A minibinder against a Rhodobacterales c-type cytochrome

The starting design was a 66-residue minibinder that laid an N-terminal loop and two helices against a mostly helical face of a c-type cytochrome from Rhodobacterales. All structures and binding outcomes here were computed, not measured.

Target sequence: MPRLTRASALIGLITMATAALAHQNVQNPAVQARMDNMTAMARQMEVIGTMARGETAFDAEAANAALDRISSQANRIVDLFEAPETDPQSEARAGIWENFGNFSNRAMELELLAAELAGTVEDRATLVAALRRVGASCSGCHEDYRINRD

Starting design: DVLDEDFADFDFNDEEVNRELFKLYLESVNDPDAREEAREVFKALFPDDDDPDAFDRALEEYRAEQ

Computed backbone of the complex, before any changes:
């Protein structure tokens, strides 16, 4: 009875194709720039996260550099979002521009937090503390200002 | 372009996410002599937990699950 084997192969192919389609159709350059900036920050979070999970070797210098990069990318958020540009693929809520002062404060708080933490990672405990604090800031802002696509 | 689904999507304000991260840390270290490091990691993940026995319970729970 090879039903499970055939289903597994089909599910795998469908999943890859669906994921590729969902992420390729951004038309507005301002929205693309925002998403590229968030992508760059997510990559730095992954550097820290994979160390915290033991998937990559702990490297304090790399972790502190990642925090510096997060701070630099957070510094760009306010400028990138200043104009209320839209795109069908954008995950940004309109509330950003209705509450731009608060949105800007959240972005500046992340920038300052990441800058404060850069240089403080010296072991796994300080790495995990930095990951949690920066990640909580990301999650808090996304909860209010990113579309939930449940 | 698959970045929304990695660490950027973790809800670090969610206690269950932080419990999972602690378990992943314990799995990766796999060192019975690293108890003090594990305690410091637990405090970093749950800084508002003021129960003096919370770490020991979490460690016991992890070891019971293997």
């Amino acid at each position: 009875m090879p039903r499970l084997t055939r289903a597994s192969a089909l599910i795998g192919l469908i999943t890859m194709a669906t994921a590729a389609l969902a992420h390729q159709n951004v038309q507005n350059p301002a929205v693309q720039a925002r998403m590229d900036n968030m992508t760059a920050m997510a990559r730095q979070m992954e550097v820290i996260g994979t160390m915290a999970r033991g998937e990559t070797a702990f490297d304090a210098e790399a972790a502190n550099a990642a925090l510096d990069r997060i701070s630099s990318q957070a510094n760009r958020i306010v400028d990138l979002f200043e104009a209320p540009e839209t795109d069908p693929q954008s995950e940004a809520r309109a509330g950003i521009w209705e509450n731009f002062g608060n949105f800007s404060n959240r972005a500046m708080e992340l920038e300052l937090l990441a800058a404060e933490l850069a240089g403080t990672v010296e072991d796994r405990a300080t790495l995990v503390a930095a990951l949690r604090r920066v990640g909580a800031s990301c999650s808090g802002c996304h909860e209010d200002y990113r579309i939930n696509r449940d | 372009d698959v970045l929304d689904e990695d660490f950027a999507d973790f809800d670090f304000n969610d206690e269950e996410v932080n419990r999972e991260l602690f378990k992943l840390y314990l799995e990766s270290v796999n060192d019975p002599d690293a108890r003090e490091e594990a305690r410091e990691v637990f405090k970093a993940l749950f800084p508002d937990d003021d129960d003096p026995d919370a770490f020991d319970r979490a460690l016991e729970e992890y070891r019971a699950e293997q």

In the binder's loop, F7 lay against target M45, G49, R53 and L131, D9 formed a salt bridge with target R146, and F12 covered target L131, G135 and A136. From the first helix, L24 and Y25 met target R53 and R124, respectively. From the second, V41, A44 and L45 gathered around target V128, and P47 just beyond rested on target R132.

1. D1→G changed the binder's first residue, which had no stable contact with the target. Carrying it, the modelled complex appeared about as stable as the start, which remained the working design. Glycine found no partner either, although the binder shifted, bringing N18 against target R132 and E37 against target R124.

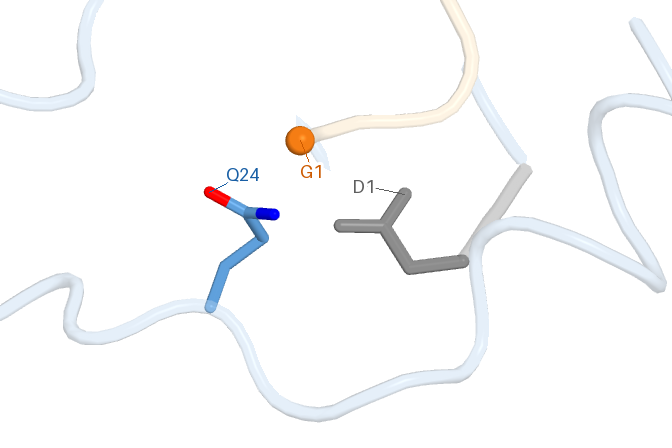
D1→G near target Q24, with the old binder overlaid on the new pose, the old side chain gray, the new orange and target residues blue. In every panel, a dashed line is a polar contact in that particular model; the text goes by what most predictions agree on, which may be fewer bonds.

2. N13→S/S28→Q/E37→A altered N13, which lay on target A136, and two residues that grazed target R124, with S28 also brushing target R53 and G54. What the set did was reduce predicted binding, and it was dropped. The binder could not be placed reliably, so the contacts offered no explanation.

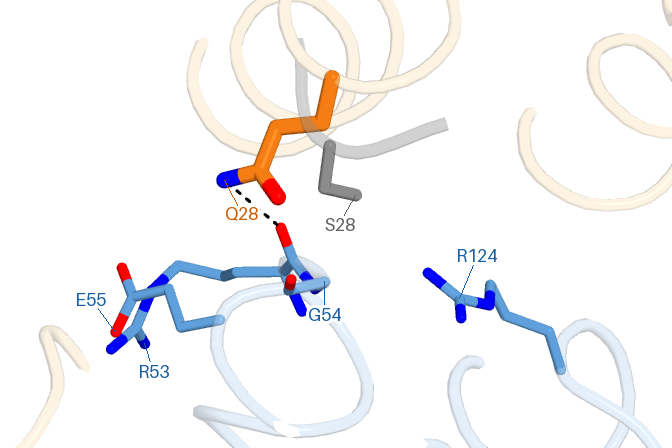
S28→Q beside target R53, G54, E55 and R124.

3. D9→S/L21→F/L45→F replaced the aspartate paired with target R146, a leucine skimming target L131 and another resting on target V128. The thing to know is that it greatly strengthened the predicted interaction and became the working design. In a shifted pose, F21 met target R53, F45 spanned target V128 and R132, and F12 and N18 also engaged that R132, while S9 hardly reached target R146. Aromatic rings lie well against arginine side chains, which may explain the gain, though the three mutations were not separated here.

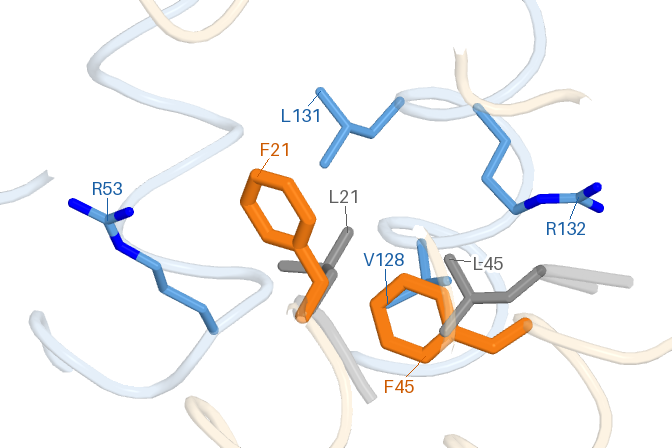
L45→F and L21→F among target R53, V128, L131 and R132.

4. D1→N/L3→P/P47→I changed two residues without lasting target contacts and a proline that now only brushed target R132. With these, the modelled complex appeared far less stable than with the working design. No dependable pose emerged. Adding one proline and removing another may have disturbed the backbone of the loops.

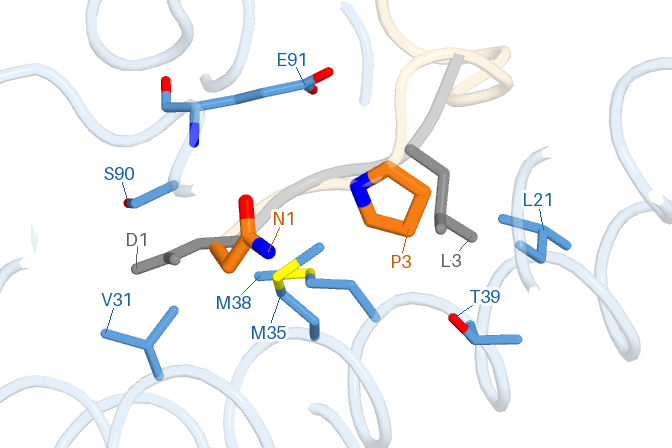
D1→N and L3→P overlaid on the earlier pose, with target residues including M35, M38, T39 and E91.

5. E37→F replaced a second-helix glutamate that lay along target R124 and formed a salt bridge with it. Its effect was to cut predicted binding sharply. The binder had no convincing placement, plausibly because a ring can offer arginine a surface but no opposite charge.

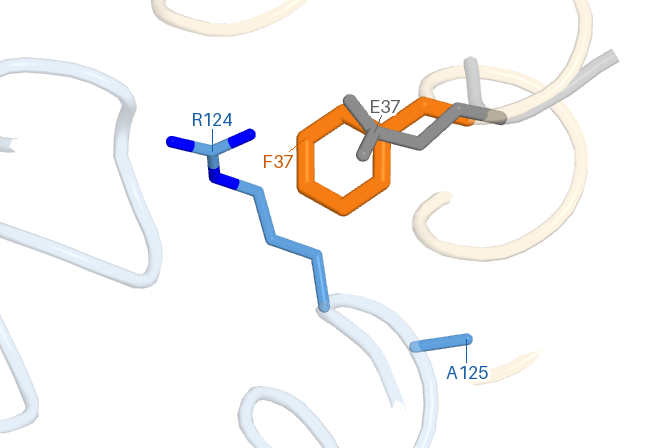
E37→F overlaid on the earlier pose, near target R124 and A125.

6. D6→N/F7→L/E20→W changed two acids with no steady target partner, along with the ring spread over target M45, E46, G49, T50 and R53. The main point is that the predicted interaction weakened greatly. No pose could be trusted. Leucine may be too small to cover that stretch of helix, but the other mutations could have contributed.

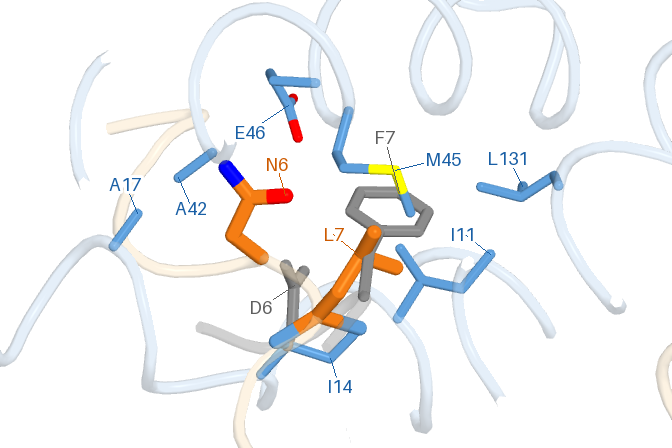
F7→L and D6→N with target residues including A42, M45, E46 and L131.

7. S9→D restored the starting aspartate where serine made only glancing contact with target R146. Carrying it, the modelled complex appeared more stable, and this became the working design. As the pose adjusted, D9 regained the salt bridge to target R146 and hydrogen-bonded to target H142, probably helped by its charge and longer reach. The third variant had therefore likely improved despite its serine.

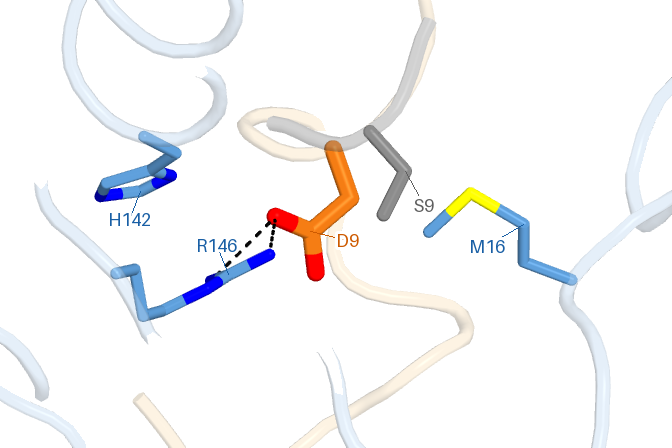
S9→D with target M16, H142 and R146.

8. S28→N changed a first-helix serine that hydrogen-bonded to the backbone of target R53 and touched target G54. What it did was boost predicted binding, and it was carried forward. Asparagine kept both contacts and added target E55. It apparently covered more of the loop leaving the target helix while still supplying a polar group for the backbone.

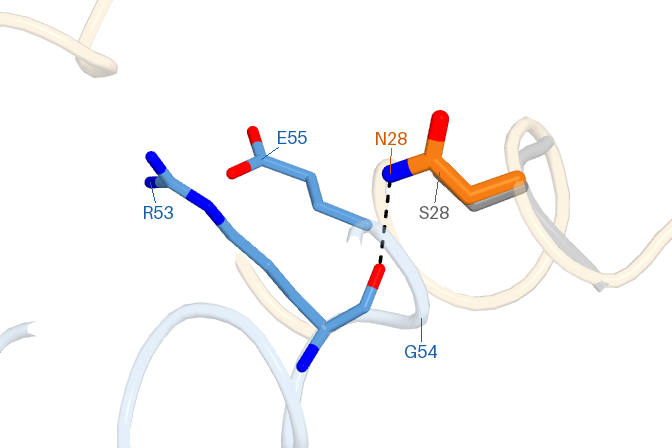
S28→N beside target R53, G54 and E55.

9. F21→I/N28→I/V29→R replaced the ring on target R53, the asparagine bonded to that residue's backbone and a valine on target G54. The upshot was a much weaker predicted interaction than the working design's. The binder sat differently, with I28 on target R124 and A125, I21 just grazing target V128 and R132, and R29 lacking a steady partner. Changing so many contacts around target R53 at once probably released that side of the interface.

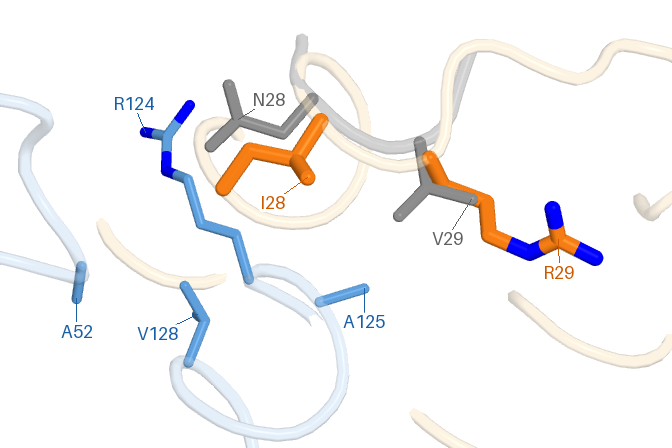
N28→I and V29→R with target A52, R124, A125 and V128, the old binder overlaid on the new pose.

10. P47→A changed the proline after the second helix, which rested on target R132. With alanine, the modelled complex appeared far less stable than with the working design. A47 made no lasting contact, and as the binder shifted, F12 lost its backbone hydrogen bond to target R132, F7 left target T50 and A8 left target C138. Proline may both support the arginine and stiffen its own loop.

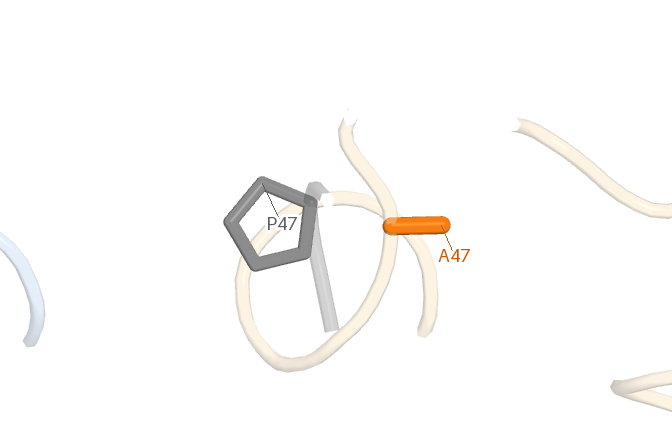
P47→A, with the old binder overlaid on the new pose.

11. F45→L put the starting leucine back in place of the ring on target V128. What this did was reduce predicted binding steeply, so phenylalanine stayed. Leucine still touched target V128 and also reached target R132, but the binder slid, taking F7 off target E46 and T50 and A8 off target C138. This isolated one mutation from the third variant and suggested that the ring's bulk sets how the whole binder sits.

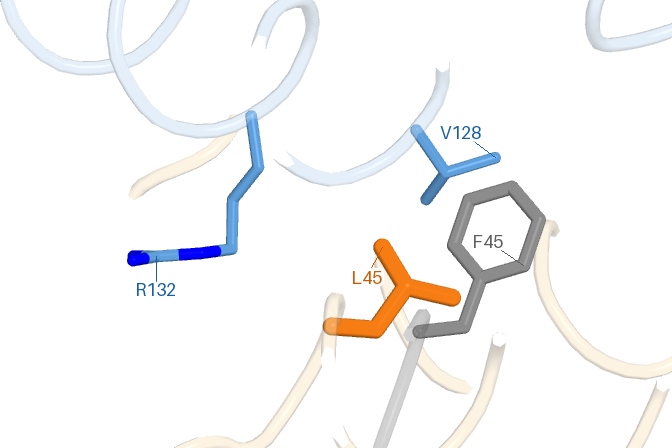
F45→L beside target V128 and R132.

12. D9→N/D11→E/E40→D altered the partner of target H142 and R146, plus two acids that skimmed target S139 and A125, respectively. The thing to note is that these conservative mutations greatly weakened the predicted interaction. N9 made only a hydrogen bond to target R146, E11 came close to the like-charged target E143, and F7 and A8 lost some packing. The missing salt bridge and the new repulsion could both have mattered.

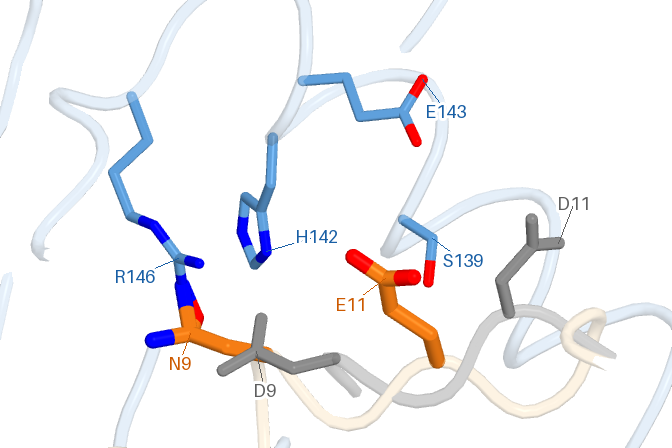
D9→N and D11→E with target S139, H142, E143 and R146.

13. E37→I put a branched hydrophobic residue in place of the glutamate paired with target R124. Carrying it, the modelled complex appeared much less stable than with the working design. There was no reliable pose to inspect, but the result again pointed to the lost charge.

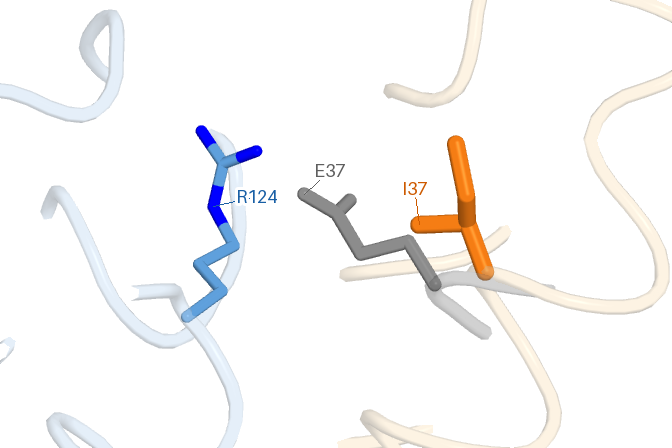
E37→I overlaid on the earlier pose, near target R124.

14. N28→L removed the amide that bonded to the backbone of target R53 and lay against target G54 and E55. Its effect was a large drop in predicted binding. The binder adopted another pose, with L28 on target R124 and A125, as I28 had been. Leucine is close to asparagine in size, so the likely loss was the hydrogen bond, which serine had also supplied.

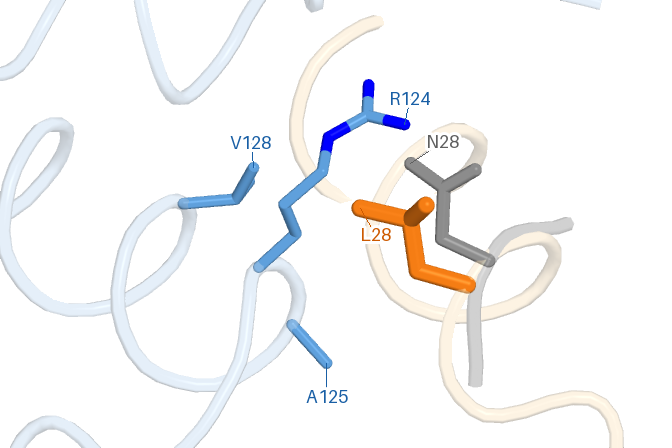
N28→L with target R124, A125 and V128, the old binder overlaid on the new pose.

15. A8→V enlarged a loop residue that touched target C138 and shared a backbone-to-backbone hydrogen bond with target S139. The point here is that the predicted interaction stayed about the same, and the working design kept alanine. Valine held both contacts and added target A42, M45 and H142. The extra packing brought no evident benefit, perhaps because this position works mainly through its backbone.

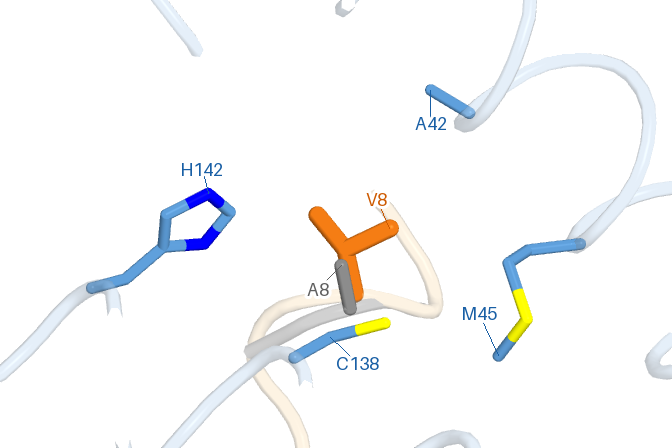
A8→V among target A42, M45, C138 and H142, the old binder overlaid on the new pose.

16. V2→W/F7→S/F45→K changed a valine with no steady contact, the ring covering the target helix from M45 to R53, and the ring on target V128. With these, the modelled complex appeared far less stable than with the working design. Its geometry was uncertain. Polar side chains at two hydrophobic contacts were the likely trouble, though no single mutation could be blamed.

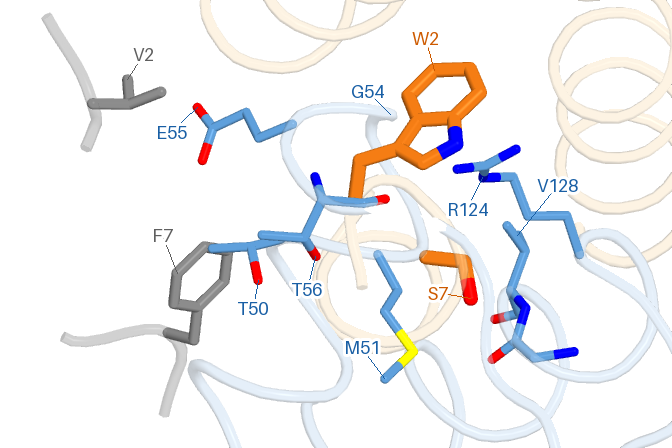
F7→S and V2→W overlaid on the earlier pose, with target residues including T50, M51, R124 and V128.

17. E37→Y exchanged the salt-bridge partner of target R124 for a ring bearing a hydroxyl. What it did was lower predicted binding severely. The binder again lacked a credible placement, suggesting that a neutral hydrogen-bonding group could not stand in for the carboxylate.

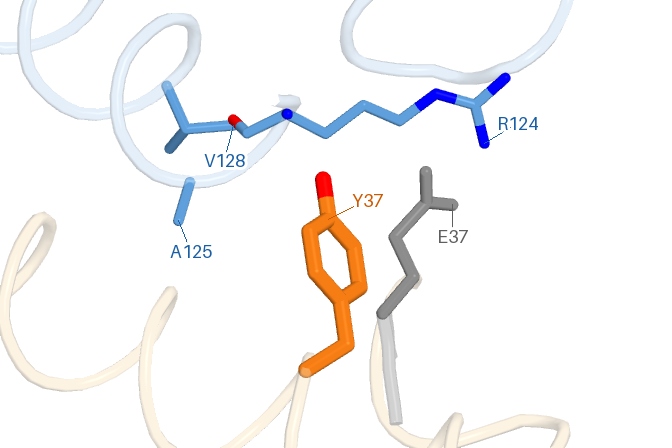
E37→Y near target R124, A125 and V128.

18. Y25→S shortened a first-helix residue that lay against both target R53 and R124. The thing to know is that this alone greatly weakened the predicted interaction. No pose was well defined. Serine is presumably too short to span the two arginines as tyrosine had.

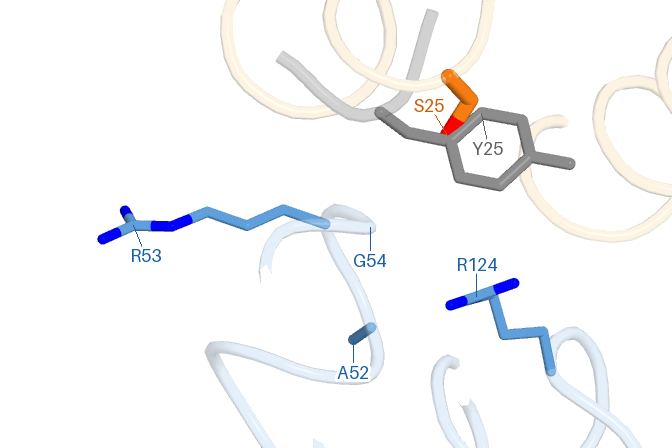
Y25→S overlaid on the earlier pose, with target A52, R53, G54 and R124.

19. F7→L/D9→A/E37→W replaced the ring over target G49 and its neighbours, together with the acids paired with target R146 and R124. Carrying all three, the modelled complex appeared far less stable than with the working design. It gave no trustworthy pose. Earlier variants suggested that losing the salt bridges would be costly enough, so the share of L7 stayed unclear.

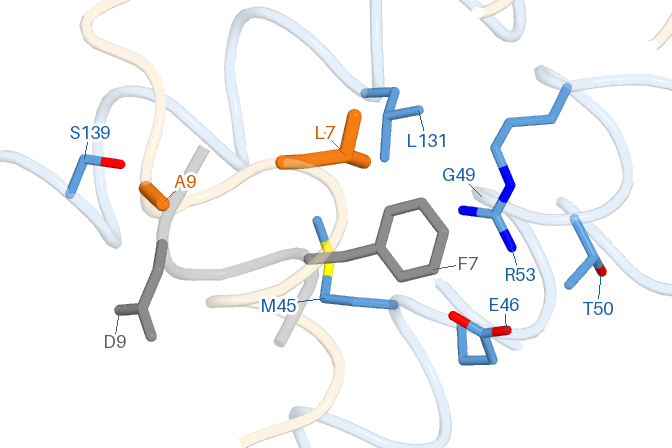
F7→L and D9→A with target residues including M45, G49, R53 and S139.

The best design overall was the eighth variant, predicted to bind far better than the start. It carried L21→F/S28→N/L45→F, with D9 restored.

Final design: DVLDEDFADFDFNDEEVNREFFKLYLENVNDPDAREEAREVFKAFFPDDDDPDAFDRALEEYRAEQ

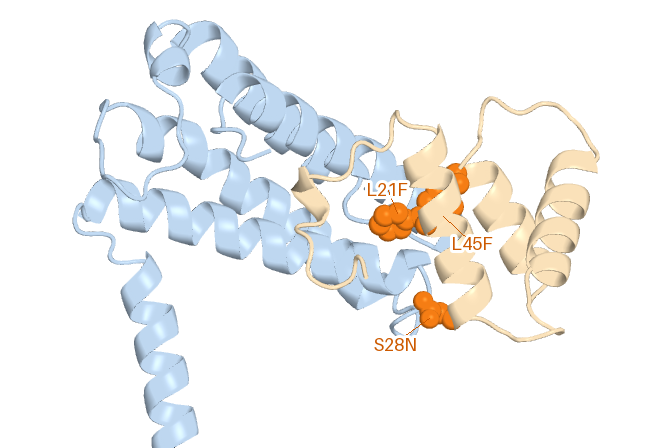
The final complex, with the target pale blue, the binder pale orange and side chains that differ from the start as orange spheres.

For this target, the predictions favored a binder with aromatic rings on the helical surface and its arginines: F7 over target G49 and its neighbours, F21 on target R53, Y25 across target R53 and R124, and F45 on target V128. Single mutations supported Y25 and F45, whereas F7 and F21 changed only alongside other residues. Around the rings, the predictions favored acids at binder positions 9 and 37 for target R146 and R124, and a hydrogen-bonding residue at 28, asparagine over serine, for the backbone of target R53. They also favored proline at binder position 47 beside target R132, which the untested F12 and N18 contacted too. They argued against shrinking the rings, neutralizing either acid, making position 28 hydrophobic and, less certainly, extending an acid toward target E143.